Student: The target is ribonuclease HII, with this sequence: MEVNLLQYEKKYHNYIVAGVDEAGRGSLVGPVVASAVIIDKADIIPGIKDSKKLSKNKREILYERITSNYVWSTAIIAHTEIDNINILEATKKACAIAVANLSLKPQKILVDGNMKFSDIRFISIINGDNLSLSIAAASIIAKVTRDRLMLELSAEFPQYLWHKNYGYGTREHIEAIKTHGLSSYHRRSFKSC

The starting design is a 63-residue minibinder: MSEERRERLRRAFRGLFGEEFKELVPEEERKEFREFLKKEGFPAVVTQNPLFEYLEKFLEKKE

Backbone model:
């Protein structure tokens, strides 16, 4: 069955609509990144879909297309703030800030997942990155941004294999923590840290 | 830095550590920038525009 990625954008066709998604919420290391995108329905970029369904090369190409042609913003929240306010609140904060920094003020904000926001413009959509083109575009920006940040950190901390695991708790990452201890970028509030 | 270099960096920084940015700011400078951010108390929350302002500050200090 073919999913209509424009279903929500068509539902809200009379509004300025932003899509929002985050990356890195489950990682043991580094920031959570949220991105917001307002697509141009008159100029749909082909191939946009859930970032997890795209190769790295395709994500990079689409990142350039999206950031060159659509209104977008990104918010980066460091591991220290995650430890201070917890991951749920940090993720919500990242989403809200990404939206606040858009150059156009959206009237509807489609966000991936089930988080609840006090701002009534936010509409949480479970599996939203598979249901909304705006959220799918945001997923690409968030994923590419966070992956690039983790690769920068991996050059300084090669022992944790972040170039492969991007900070997530794979067996090899957990073993590296046992062997080398925690880095300064690990989220100390997380159970495996 | 020159206004020409600043505009090239601003355009490339939209890609945030993309290939064009890495050509303009080599790995050794990017490592130094990360250390600069640590010393400046890198804000717990940043968007791409404030992060570019930190980059500009870093590059100006090197001049």
């Amino acid at each position: 069955m073919e999913v209509n990625l424009l279903q929500y954008e068509k539902k809200y066709h009379n509004y300025i609509v932003a899509g929002v998604d985050e990356a890195g919420r489950g990682s043991l290391v580094g920031p959570v990144v949220a991105s917001a995108v307002i697509i141009d329905k008159a100029d749909i970029i082909p191939g946009i879909k859930d970032s997890k369904k795209l190769s790295k090369n395709k994500r990079e190409i689409l990142y350039e297309r999206i950031t060159s042609n659509y209104v977008w913003s990104t918010a980066i929240i460091a591991h220290t703030e995650i430890d201070n306010i917890n991951i749920l609140e940090a993720t919500k904060k990242a989403c809200a800030i990404a939206v606040a920094n858009l150059s156009l003020k959206p009237q509807k904000i489609l966000v991936d997942g089930n988080m609840k926001f006090s701002d009534i413009r936010f509409i949480s959509i479970i599996n939203g990155d598979n249901l909304s083109l705006s959220i799918a575009a945001a997923s690409i920006i968030a994923k590419v941004t966070r992956d690039r940040l983790m690769l920068e950190l991996s050059a300084e901390f090669p022992q944790y294999l972040w170039h492969k695991n991007y900070g997530y708790g794979t067996r090899e990452h957990i073993e590296a923590i046992k062997t080398h201890g925690l880095s300064s970028y690990h989220r100390r509030s997380f159970k495996s840290c | 830095m020159s206004e020409e270099r600043r505009e090239r960096l601003r355009r490339a920084f939209r890609g945030l550590f993309g290939e064009e940015f890495k050509e303009l700011v080599p790995e050794e400078e990017r490592k130094e920038f990360r250390e600069f951010l640590k010393k400046e108390g890198f804000p717990a929350v940043v968007t791409q525009n404030p992060l570019f302002e930190y980059l500009e500050k870093f590059l100006e200090k090197k001049e």

How does it sit on the target?

Tutor: The prediction finds no reliable placement for it. All the structures and outcomes here are computed, and none comes from a binding measurement. Each new design is built on the best so far, which we call the reference, and compared with it.

Student: Binder E27, in the third helix, has no contacts we can trust. Does E27P favour binding or disfavour it?

Tutor: It is predicted to disfavour it, so the start remains the reference. The binder still has no settled position, so contacts cannot explain this, though proline may disturb the helix.

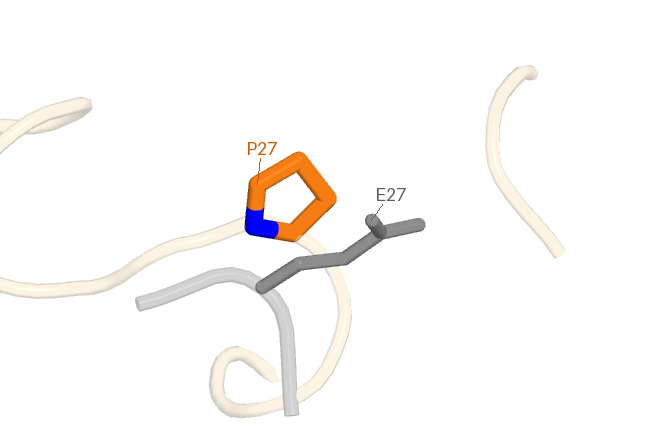
Binder change E27P, with the old binder laid onto the new pose, the old side chain gray and the new orange; target residues, blue in close-ups, are too distant to appear. In every panel, a dashed line is a polar contact in that particular model; the discussion ignores those that don't recur across predictions.

Student: Binder V46, in a loop, also lacks a known partner. Suppose V46M were present. Would this become a poorer binder?

Tutor: No, a better one by prediction, and it becomes the reference. The binder now has a defined position, with M46 lying against target I76 and their backbones hydrogen bonded. The longer, flexible side chain probably reaches a hydrophobic surface and helps seat the loop along that target strand.

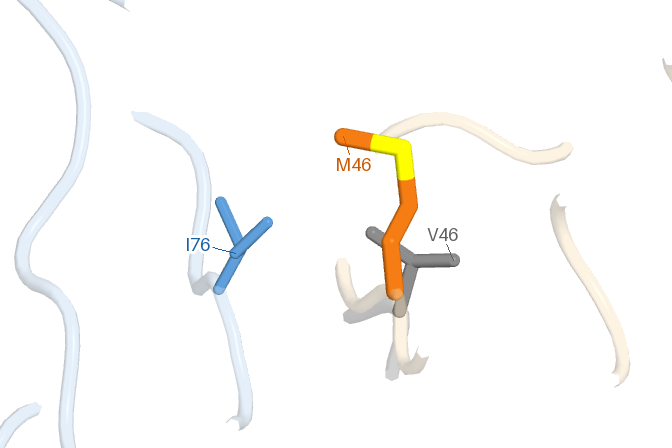
Binder change V46M beside target I76.

Student: Binder K38, in the third helix, rests against target Y185 and hydrogen bonds to it. Does K38F impair binding?

Tutor: Yes, predicted binding is impaired, so K38 stays. The placement becomes uncertain again. Phenylalanine could lie against a tyrosine, but its side chain cannot supply lysine's hydrogen bond, which may be the cost.

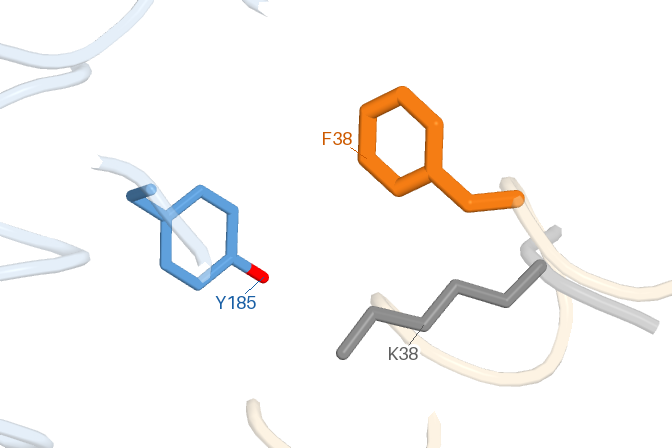
Binder change K38F near target Y185, with the variant laid onto the reference pose.

Student: Binder Q48, in the fourth helix, leans on target W72. Is the Q48H version a better binder than the reference?

Tutor: No, they are predicted to be on par, and the change is not kept. H48 also lies against target W72, so either side chain seems able to cover that ring. Elsewhere, binder K38 loses its hydrogen bond to target Y185 at no evident cost, so that bond alone is unlikely to explain K38F.

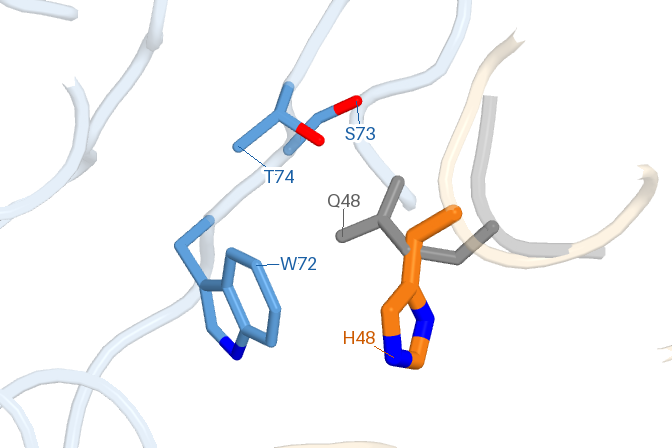
Binder change Q48H with target W72, S73 and T74.

Student: Binder R14, in the first helix, contacts target W72. Binder A44, in a loop, touches target E81 and forms a backbone hydrogen bond with target A78. Would you expect R14Y/A44I to help the binder engage?

Tutor: No, it is expected to hinder engagement greatly, and both changes are dropped. No dependable pose remains. A branched isoleucine might crowd the close backbone approach, or the arginine might be missed, but this design cannot separate the two.

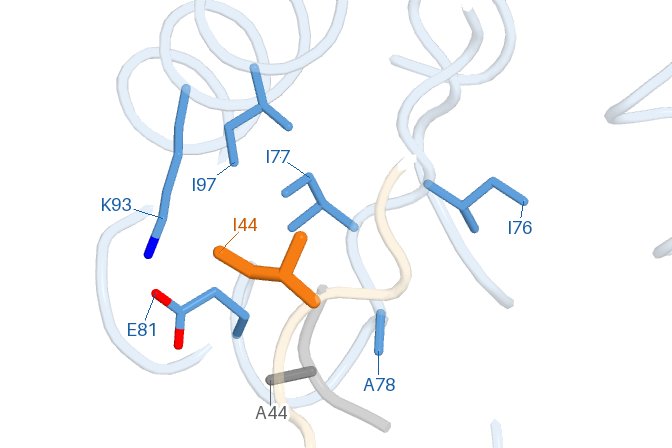
Binder change A44I with target I76, I77, A78, E81, K93 and I97.

Student: Binder R30, in the third helix, lies against target E152 and forms a salt bridge with it. Does R30D favour binding or disfavour it?

Tutor: It strongly disfavours it in the prediction, so R30 stays. The binder loses its defined position. The likely reason is that a long, positive partner for the target's glutamate gives way to a short, negative side chain that repels it.

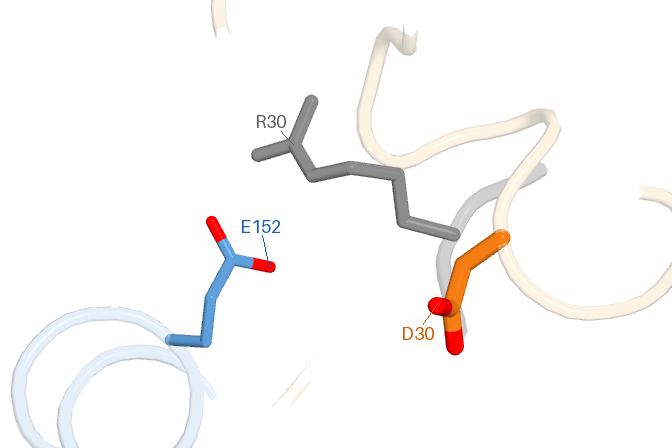
Binder change R30D near target E152, with the variant laid onto the reference pose.

Student: Back to binder K38 and its contact with target Y185. Suppose K38E were present. Would the binder be poorer?

Tutor: Yes, it is modelled as poorer, and the reference holds. Its placement is again unreliable. Since both an aromatic and an acidic replacement fall short, lysine's positive charge or flexible reach may be what suits this spot.

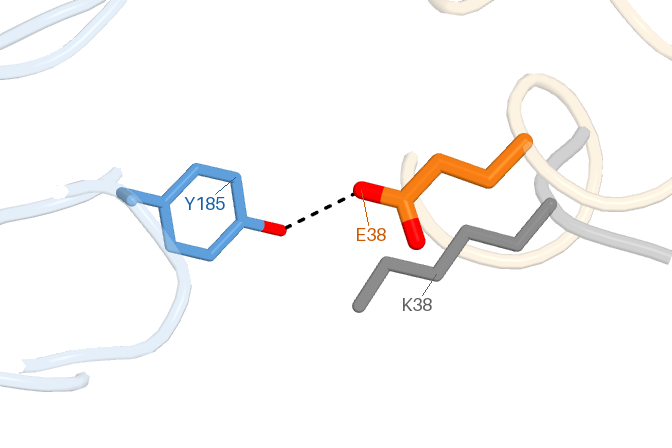
Binder change K38E beside target Y185.

Student: Binder E7, in the first helix, has no consistent contact with the target. Does E7R impair binding?

Tutor: No, predicted binding is left intact, but with no gain the change is not adopted. R7 finds no regular partner either. The charge reversal is probably tolerated because it lies outside the interface.

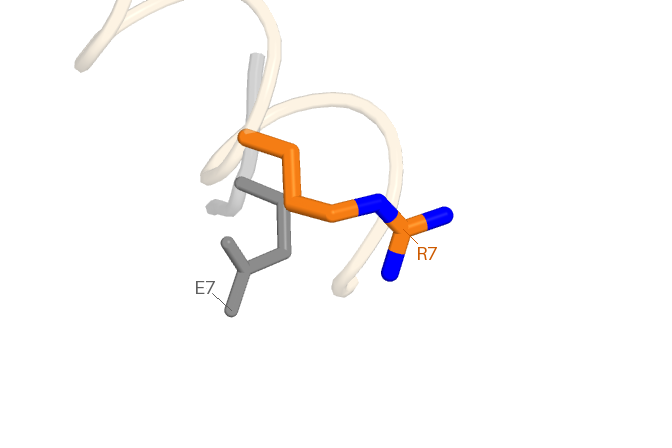
Binder change E7R, with no target residue near enough to draw.

Student: Binder F17, in a loop, nestles against L149 and E152 on a target helix. Is the F17S version a better binder than the reference?

Tutor: No, it is predicted to be far poorer, so F17 stays. The binder no longer settles in a clear position. Small, polar serine presumably cannot cover the target's leucine and the carbon stem of its glutamate as the ring does.

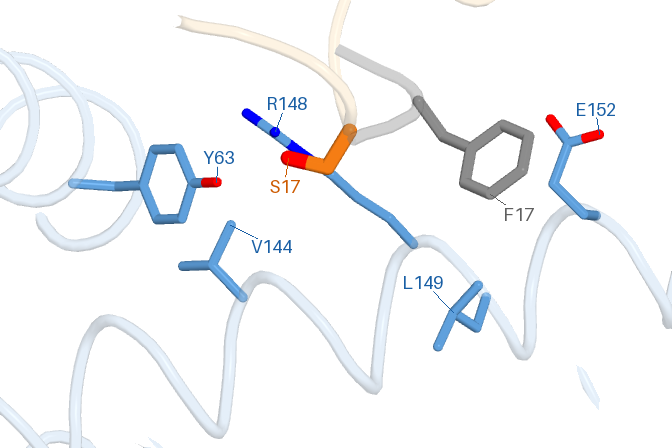
Binder change F17S, laid onto the reference pose, with target Y63, V144, R148, L149 and E152.

Student: Its loop neighbour, binder L16, only grazes target Y63, T74, I76, T145 and R148. Would you expect L16F to help engagement?

Tutor: Yes, it is expected to help, and this becomes the reference. F16 sits snugly against target T74, I76 and T145. The larger ring seems to fill a space between the target's strand and helix that leucine occupies only loosely.

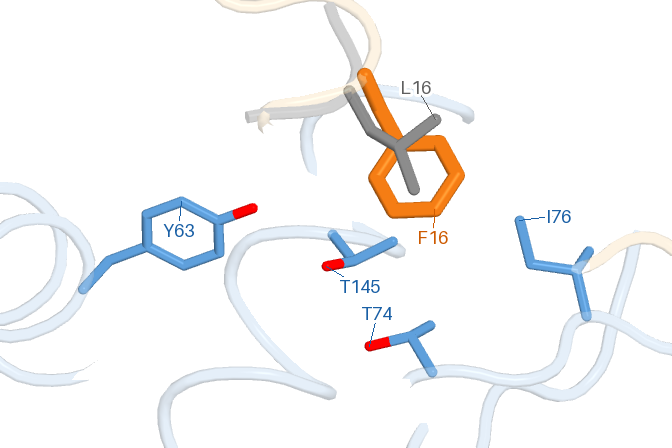
Binder change L16F with target Y63, T74, I76 and T145.

Student: In this reference, binder M46 meets target I76 through their backbone hydrogen bond. Does M46Y favour binding or disfavour it?

Tutor: It is predicted to disfavour it strongly, so the reference is unchanged. The pose becomes uncertain. A rigid ring with a hydroxyl may be hard to accommodate in this particular sequence, but there are no contacts to confirm that.

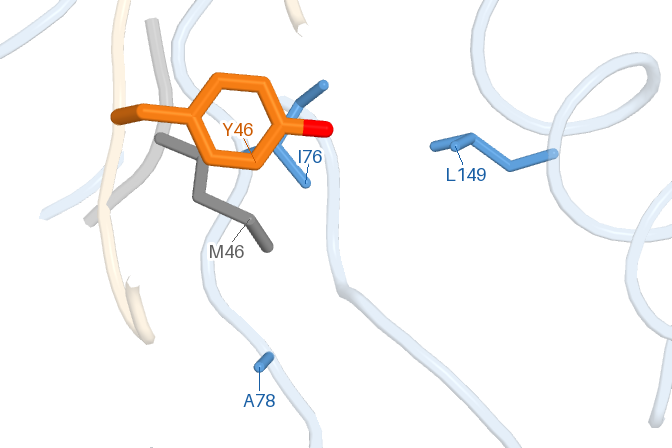
Binder change M46Y with target I76, A78 and L149.

Student: Binder M46 still has that bond to target I76, and binder Q48 leans on target W72. Suppose M46F/Q48H were present. Would the binder be poorer?

Tutor: No, it is computed to be far better, and both changes enter the reference. F46 keeps the backbone bond and also presses against target I76, while H48 has no lasting target contact. Binder V45 gains contact with target E81 and K93, and binder K38 no longer rests on target Y185. The loop seems to seat more closely, though this comparison cannot credit either change alone.

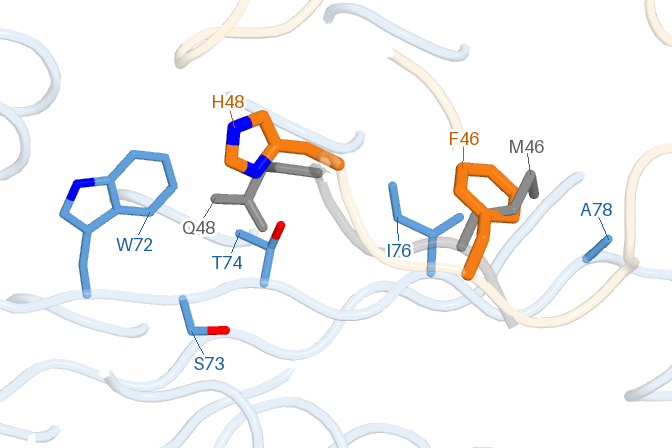
Binder changes M46F/Q48H with target W72, S73, T74, I76 and A78.

Student: Binder F46 now lies against target I76 and bonds to its backbone. Does F46Y impair binding?

Tutor: No, it improves predicted binding and gives the new reference. Y46 makes the same contacts with target I76, so they do not explain the gain. Notice that this design differs from the unsuccessful M46Y design only in having H48 rather than Q48. Histidine therefore matters alongside Y46, although it makes little difference in the earlier M46 design. It may act indirectly, by shaping the loop.

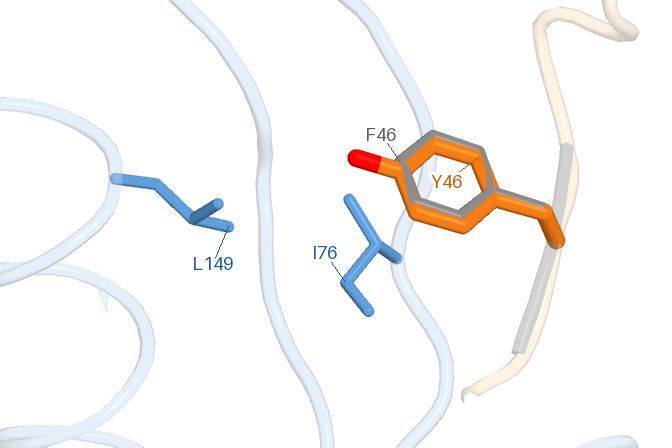
Binder change F46Y with target I76 and L149.

Student: Binder R14 now just brushes target Y63 and W72. Is the R14L version a better binder than the reference?

Tutor: No, it is a far poorer one in the prediction, and R14 stays. The binder has no trustworthy placement, which such light contacts hardly explain. Arginine's charge or its role within the binder may matter. That would also fit R14Y/A44I, so we cannot assume A44I is harmful by itself.

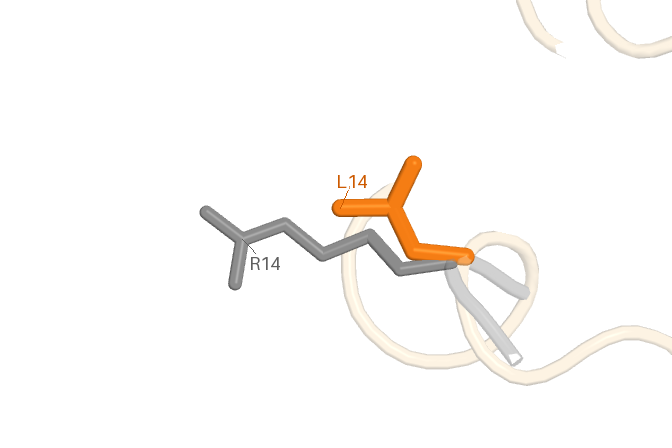
Binder change R14L, with no target residue near enough to draw.

Student: Binder E27 now makes glancing contact with target A155. Would you expect E27K to help engagement?

Tutor: No, it is expected to hinder it severely, so E27 stays. The pose is no longer well defined, and again the contacts offer little explanation. With proline also unfavourable here, glutamate may support the binder's third helix, perhaps by balancing nearby positive charges.

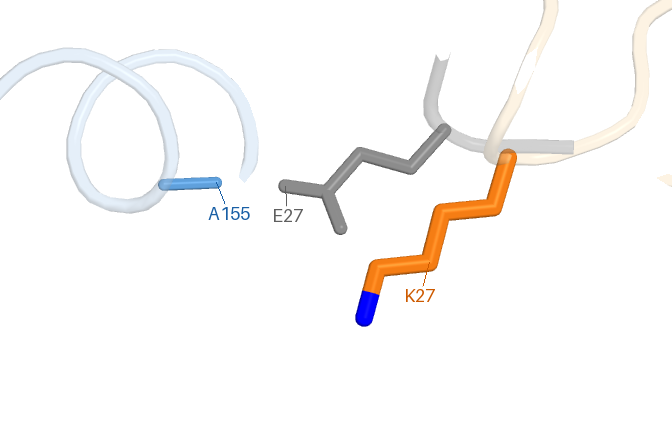
Binder change E27K beside target A155.

Student: Binder F17 still rests against target L149 and E152. Does F17L favour binding or disfavour it?

Tutor: It strongly disfavours predicted binding, so F17 is retained. L17 contacts target R148, L149 and E152, but the surrounding interface shifts. Binder R14 gains a backbone hydrogen bond to target Y63 and contact with target T67. Binder F16 gains a backbone hydrogen bond to target R148 but leaves target I76 and T145, and binder A44 loses its backbone bond to target A78. Together with F17S, this suggests that the ring's size and shape hold the binder in register, and that hydrophobicity alone is insufficient.

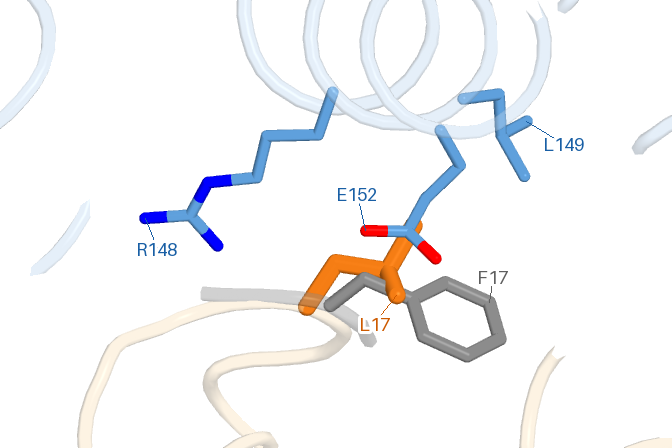
Binder change F17L with target R148, L149 and E152.

Student: Which design is best overall?

Tutor: The one carrying L16F/V46Y/Q48H. It is predicted to bind far better than the start, with a confidently modelled interface. Its sequence is: MSEERRERLRRAFRGFFGEEFKELVPEEERKEFREFLKKEGFPAVYTHNPLFEYLEKFLEKKE

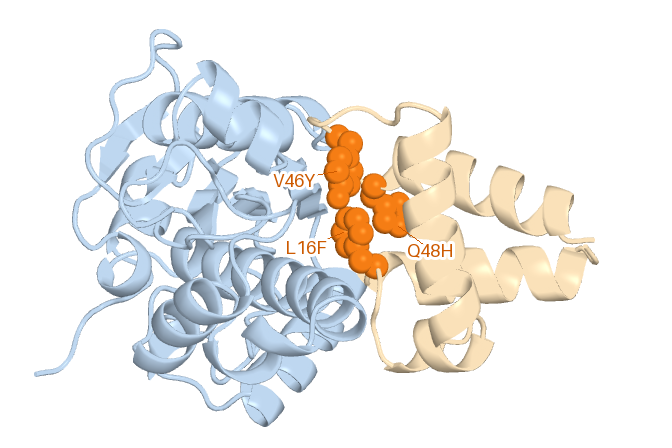
The whole final complex, with the target pale blue, the binder pale orange and the L16F/V46Y/Q48H side chains as orange spheres.

Student: What does this target want from a binder?

Tutor: The predictions favour a loop running along the target's strand, with binder A44 and Y46 bonded backbone to backbone with target A78 and I76, respectively. Beside them, binder V45 contacts target I77, E81 and K93, and binder T47 contacts target A75 and N101. An aromatic side chain suits binder position 46 when H48 accompanies it, with tyrosine the best of those tried.

They also favour phenylalanine at binder positions 16 and 17, the first against target T74, I76 and T145, the second against target L149 and E152. Next to these, the backbone of binder G15 hydrogen bonds to target R148.

The acidic face of the target helix suits positive side chains: binder R30 forms a salt bridge with target E152, and binder R34 with target E152 and E156. Binder E35 puts a like charge near target E156, a possible weakness that remains untested.

The predictions argue against shrinking binder F17, making position 30 acidic, or pairing Y46 with Q48. They also favour keeping binder R14, E27 and K38, so a residue with little target contact is not necessarily free to change.